Tuning an antibody against a thioredoxin

The target is thiol reductase thioredoxin from Oceanospirillaceae: MDNTDIRLSSNGHSYPQPLAVAWFSARWCAPCKQLAPIIDRIKSAYQDRLHIEKIDVDDQPELAAEFGVRAVPTLVLISRKKVLSFTVGATPYSELSQWIDRYLDESGN

The starting antibody Fv, with its heavy chain (HC) and light chain (LC) each numbered sequentially, is: VH: QVQLQQPGTELVKPGASVKLSCKASGYTFTSYLMHWVKQRPGQGLEWIGHIFPKKGRTNYNEKFKRMATLTVDKSSSTAYMQLSSLTSEDSAVYYCARDVFYGGPLTDYWGQGTSVTVSS VL: EIQMTQTTSSLSASLGDRVTISCRASQDIFKVLNWYQQKPDGTVKLLIYYASKLESGVPSRFSGSGSGTDYSLTISNLEQEDIATYFCQQSRSYPLTFGGGTKLEIK

Every structure and outcome here is a computer prediction, and none comes from a lab measurement.

What does HC R57H + HC F101S do to the starting design, our first incumbent? HC R57 forms a salt bridge with target E66, while HC F101, in CDR-H3, rests against target G68, V69, R70, F86 and V88. Predicted affinity falls sharply, and the complex has no reliable pose. Giving up both a charge pair and a large nonpolar contact is probably too much, though this trial cannot divide the blame.

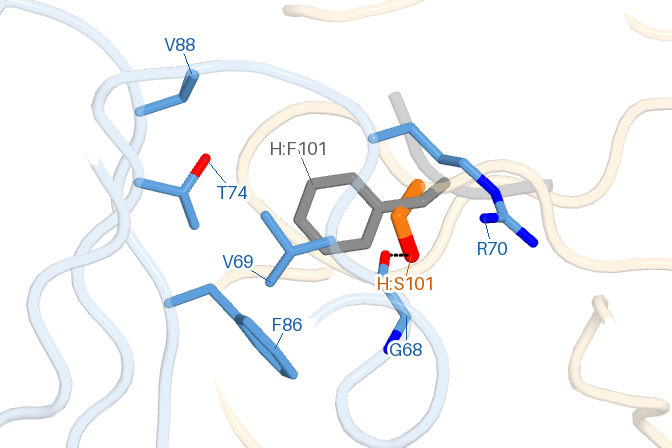
HC F101S beside target G68, V69, R70, T74, F86 and V88, with the old side chain gray, the new one orange and the target blue. Only one of the repeated predictions is pictured each time, with dashes for its possible hydrogen bonds; the description keeps to bonds found in a majority of the models.

How about HC Y102D + LC R92K? HC Y102 has no lasting contact with the target, and LC R92, in CDR-L3, hydrogen-bonds to target S85 and F86, largely through backbone atoms. The pair is predicted to be beneficial and joins the incumbent. The lysine keeps those bonds and adds one to target T87, while the aspartate makes no stable contact. Elsewhere, HC Y32 gains a hydrogen bond to target R70, LC Q27 meets target R102, and HC K55 slips off target E62. The added contacts may help, but neither swap can claim the gain alone.

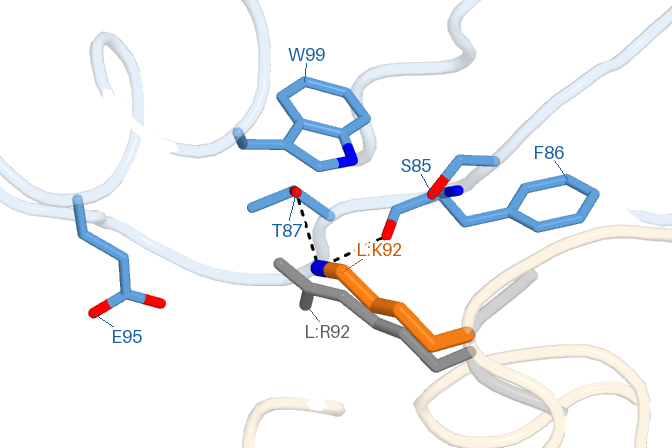
LC R92K near target S85, F86, T87, E95 and W99.

What happens with HC R57W + LC Y94R? HC R57 now touches target I6 and holds target E66 by both side chain and backbone. LC Y94 lies on target V83 and F86 and pairs its backbone with target L84. Computed binding goes down steeply, leaving no trustworthy pose. Tryptophan cannot form the salt bridge, and arginine brings charge to a greasy patch, so either could be responsible.

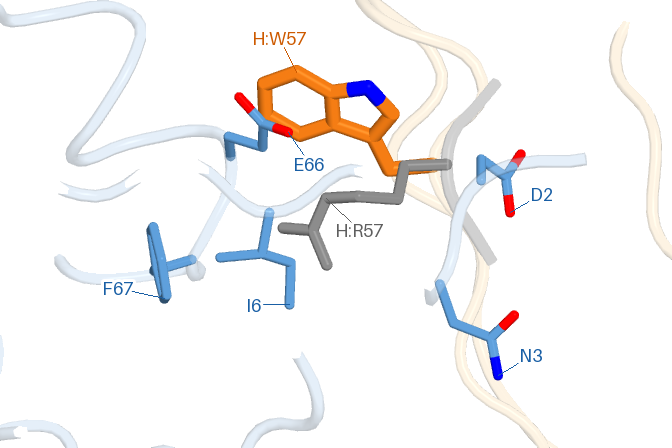
HC R57W laid onto the incumbent's pose, near target I6, E66 and F67.

What does HC F101S do alone? The incumbent's phenylalanine contacts target G68, V69, R70, T74, F86 and V88. The swap is predicted to be strongly deleterious. Serine reaches only target G68, touching it and hydrogen-bonding to its backbone, and HC Y32 loses its bond to target R70. A small polar group apparently cannot replace a ring covering this largely nonpolar surface.

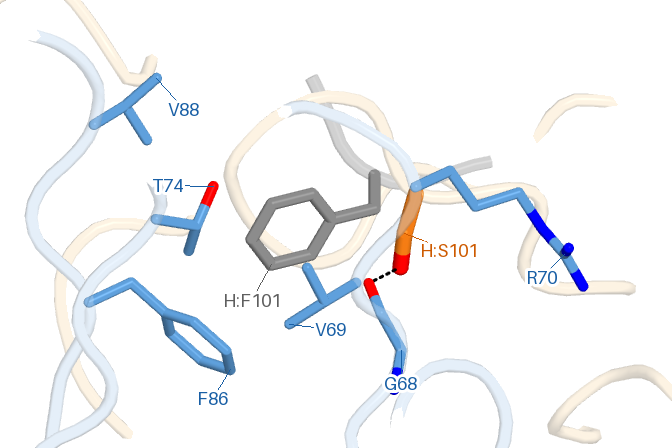
HC F101S among target G68, V69, R70, T74, F86 and V88.

And HC V100P + HC F101W? HC V100 only grazes target R70, next to the broad contact made by HC F101. This combination is predicted to impair binding severely, and no dependable pose emerges. Proline may distort the loop, or tryptophan may crowd the site.

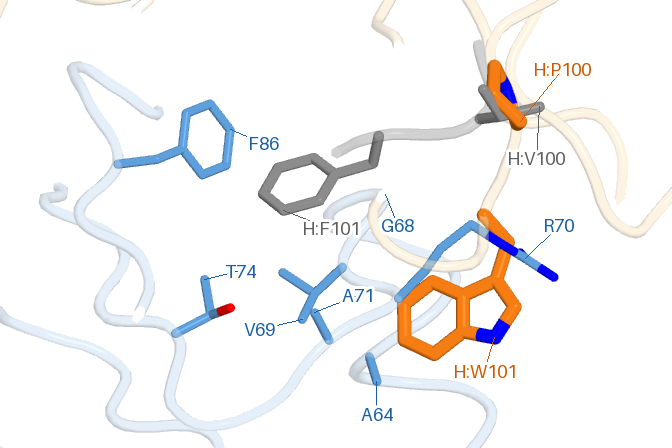
HC V100P + HC F101W laid onto the incumbent's pose, near target G68, V69, R70, T74 and F86.

What comes of LC Y50R? This CDR-L2 tyrosine makes no consistent contact with the target. Predicted affinity rises, and the swap is carried forward. The arginine makes no consistent contact either, and the only other change is that HC R57 leaves target I6. The contacts do not explain the gain.

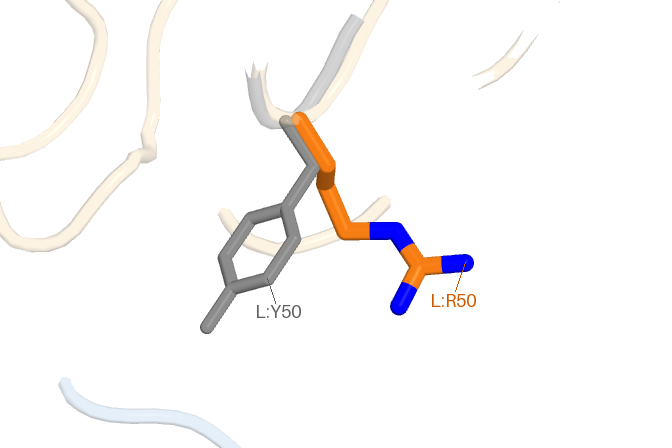
LC Y50R, with no target residue close enough to draw.

How does HC L33K + LC F30A fare? HC L33, in CDR-H1, sits against target G68, and LC F30, in CDR-L1, leans on target E95. The pair is predicted to be very harmful, and the antibody cannot be placed with confidence. Lysine may be costly to bury against a glycine, while alanine removes most of an aromatic contact.

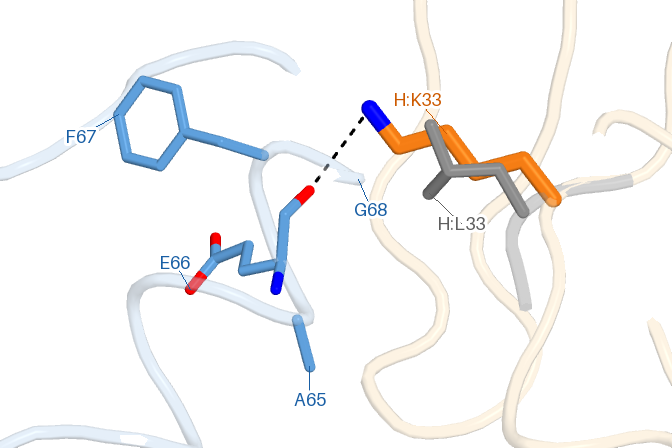
HC L33K near target A65, E66, F67 and G68.

What about HC K54A + HC F101W? HC K54, in CDR-H2, touches target E62, and HC F101 spans the patch from target G68 to V88. Computed binding goes down. Alanine hardly reaches target E62, tryptophan keeps most of the ring's contacts but misses target V88, and the bond from HC Y32 to target R70 disappears. Tryptophan can evidently be accommodated, though a poorer fit or the missing lysine could explain the decline.

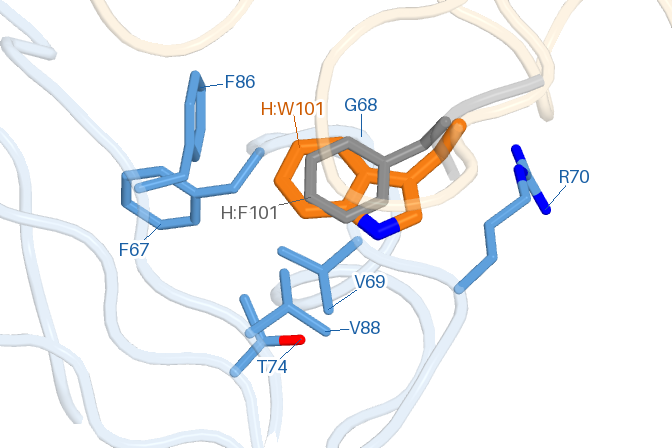
HC F101W beside target F67, G68, V69, R70, T74, F86 and V88.

What does HC F101S do now that LC R50 is present? The phenylalanine still covers the same patch, including target F86 and V88. Predicted affinity falls a long way. Serine again holds only target G68, while HC Y32 loses its bond to target R70 and HC L33 leaves target G68. HC K55 gains packing against target E66, apparently little compensation. The ring may support its neighbors as well as making its own contacts.

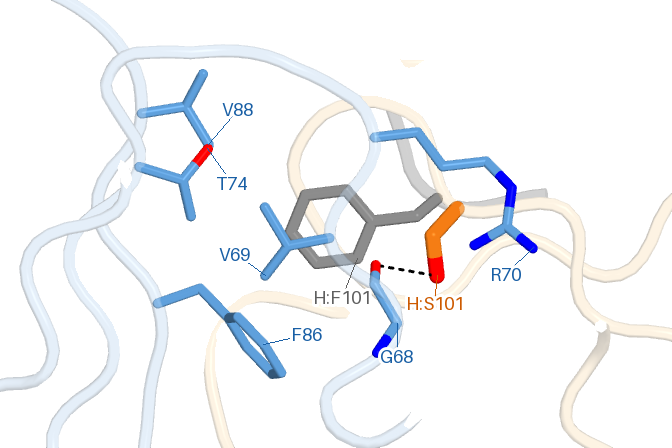
HC F101S with target G68, V69, R70, T74, F86 and V88.

Where does HC N59E + LC Q27F lead? HC N59, in CDR-H2, just brushes target V83, and LC Q27, in CDR-L1, rests on target R102. These swaps are predicted to improve binding, and both enter the incumbent. The longer glutamate lies against target V83 and hydrogen-bonds to its backbone, the phenylalanine stays on target R102, and HC R57 gains a bond to the backbone of target E66. Extra reach and an aromatic face against arginine are both plausible contributors.

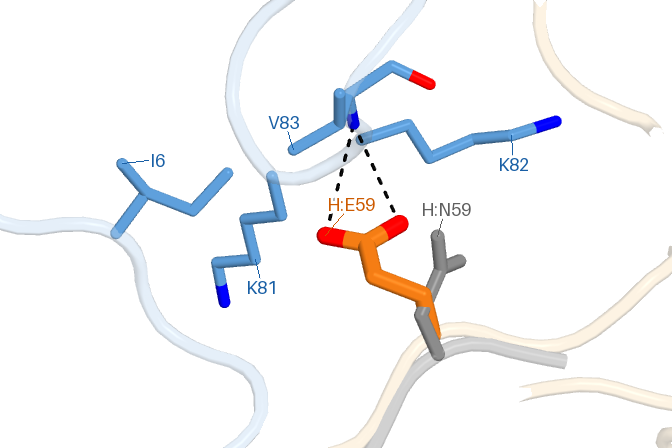
HC N59E near target I6, K81, K82 and V83.

What is the effect of HC R57K + LC S91W? HC R57 grips target E66 through packing, a salt bridge and that backbone bond, whereas LC S91 scarcely meets target F86. The pair is predicted to be highly deleterious, with no convincing pose. Lysine keeps the charge but lacks arginine's spread of hydrogen-bond donors, and tryptophan may not fit in a serine's space.

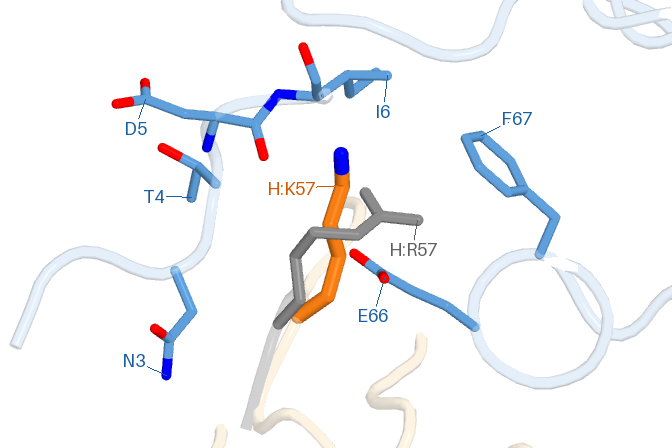
HC R57K laid onto the incumbent's pose, near target N3, I6, E66 and F67.

What if HC E59N + LC K92R restores two original residues? HC E59 holds target V83, and LC K92 bonds to target S85, F86 and T87. Computed binding drops substantially. Asparagine barely reaches target V83, and HC R57 loses its bond to the target E66 backbone. The arginine keeps all the lysine's bonds, even to target T87, which points toward the HC swap without proving it.

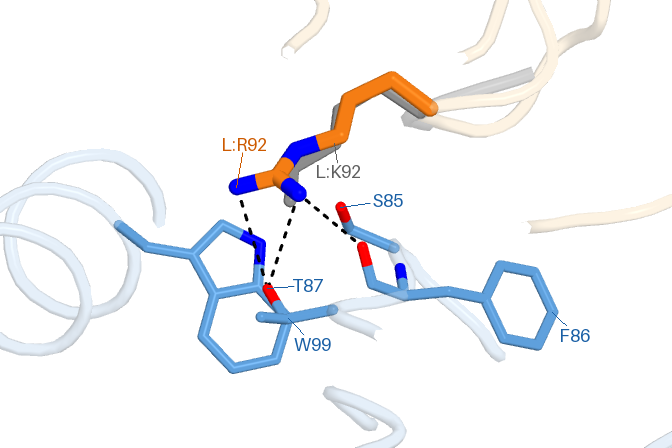
LC K92R beside target S85, F86, T87 and W99.

How does the design respond to HC Y32I + HC K55N? HC Y32 lies against target R70 and hydrogen-bonds to it, while HC K55 touches target E62 and forms a salt bridge with target E66. The result is predicted to be neutral, so the incumbent stays. Isoleucine only skims target R70, but the backbones of HC D99 and HC V100 now bond to it, and the asparagine hydrogen-bonds to target E66. These replacements may offset the losses.

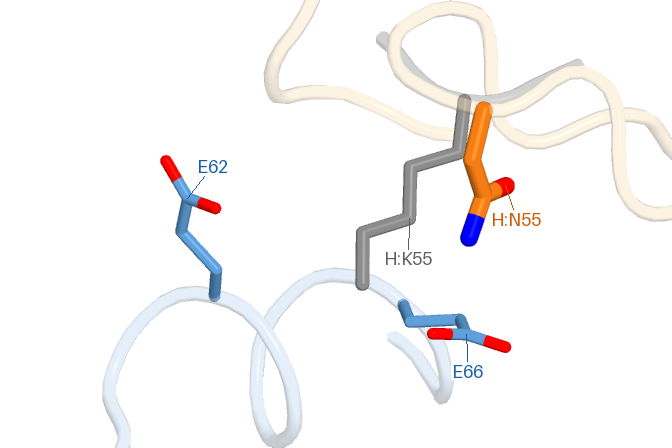
HC K55N near target E62 and E66.

What follows from HC G104R + LC S93H? HC G104, in CDR-H3, lightly touches target V88, and LC S93 hydrogen-bonds to target S85 and Y103. Predicted affinity plunges, and the pose becomes uncertain. Both swaps enlarge a small residue at the interface, so crowding is a reasonable guess.

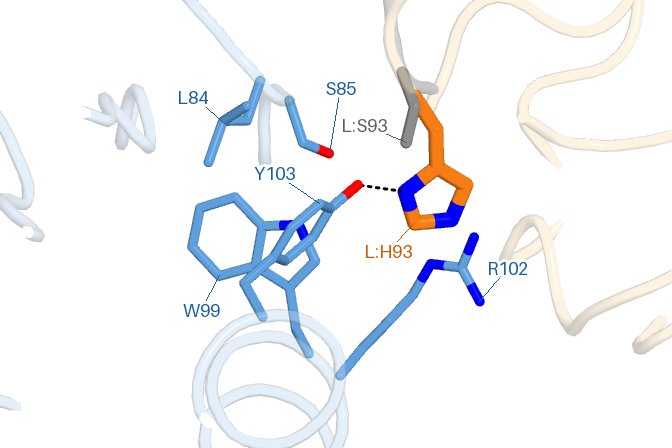
LC S93H near target L84, S85, W99, R102 and Y103.

What about HC S31G + HC L33F? HC S31 is in marginal contact with target R70, and HC L33 sits on target G68. The pair is predicted to be harmful. The glycine backbone bonds to target R70 and phenylalanine stays on target G68, but HC K54 and HC K55 stop packing on target E62, as does HC R57 on target E66. The larger ring may nudge CDR-H2 away, though the glycine could also contribute.

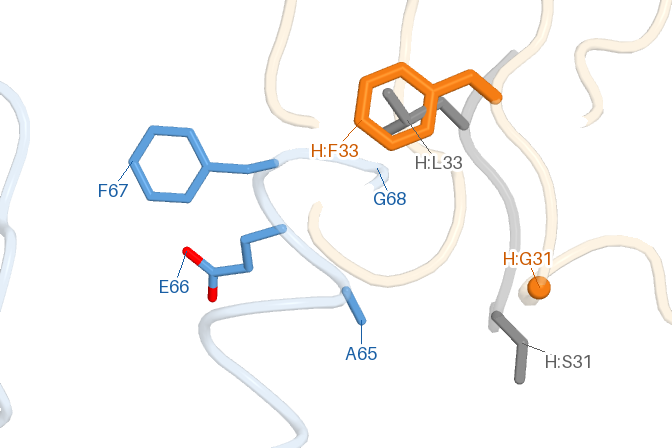
HC S31G + HC L33F near target A65, E66, F67 and G68.

What does LC K92Q do? The lysine bonds to target S85 and F86 and reaches target T87. The swap is predicted to impair binding. Glutamine preserves the backbone bonds and adds a bond to target S85, but loses target T87. The longer reach or positive charge that lysine shares with arginine may matter here.

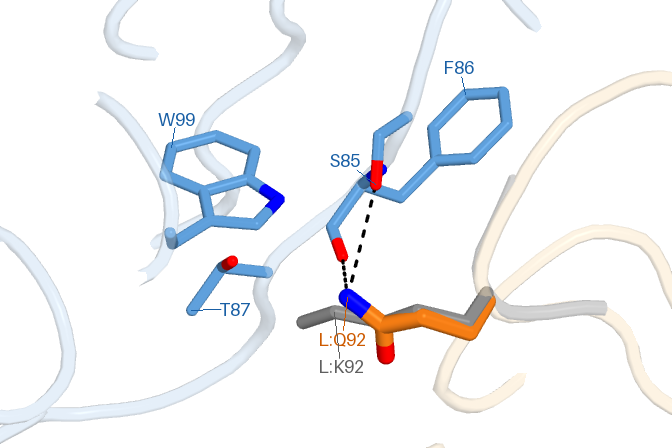
LC K92Q beside target S85, F86, T87 and W99.

The best design carries HC N59E + HC Y102D + LC Q27F + LC Y50R + LC R92K and is predicted to bind far better than the start, with a confidently modelled interface: VH: QVQLQQPGTELVKPGASVKLSCKASGYTFTSYLMHWVKQRPGQGLEWIGHIFPKKGRTEYNEKFKRMATLTVDKSSSTAYMQLSSLTSEDSAVYYCARDVFDGGPLTDYWGQGTSVTVSS VL: EIQMTQTTSSLSASLGDRVTISCRASFDIFKVLNWYQQKPDGTVKLLIYRASKLESGVPSRFSGSGSGTDYSLTISNLEQEDIATYFCQQSKSYPLTFGGGTKLEIK

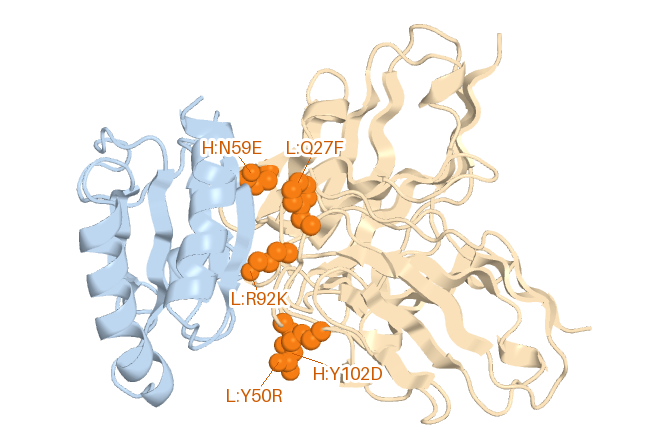
The final complex, with the target pale blue, the binder pale orange and side chains that differ from the start as orange spheres.

The predictions favor a binder that covers the target patch around G68, V69, F86 and V88 with phenylalanine at HC 101 and leucine at HC 33. Along the target strand from V83 to T87, they favor backbone pairing through LC Y94 and LC K92, a small hydrogen-bonding serine at LC 93, and a glutamate at HC 59 that reaches target V83. The target's acidic E62 and E66 are met by positive side chains, notably HC R57, while its E95 and R102 carry the aromatic rings of LC F30 and LC F27. LC R50 is also favored, for no visible reason.

The clearest things to avoid are serine at HC 101 and, less severely, glutamine at LC 92. Replacing HC R57, putting charge at HC 33 or LC 94, and enlarging HC G104, LC S91 or LC S93 also look risky in the predictions, though each was tested only alongside another swap.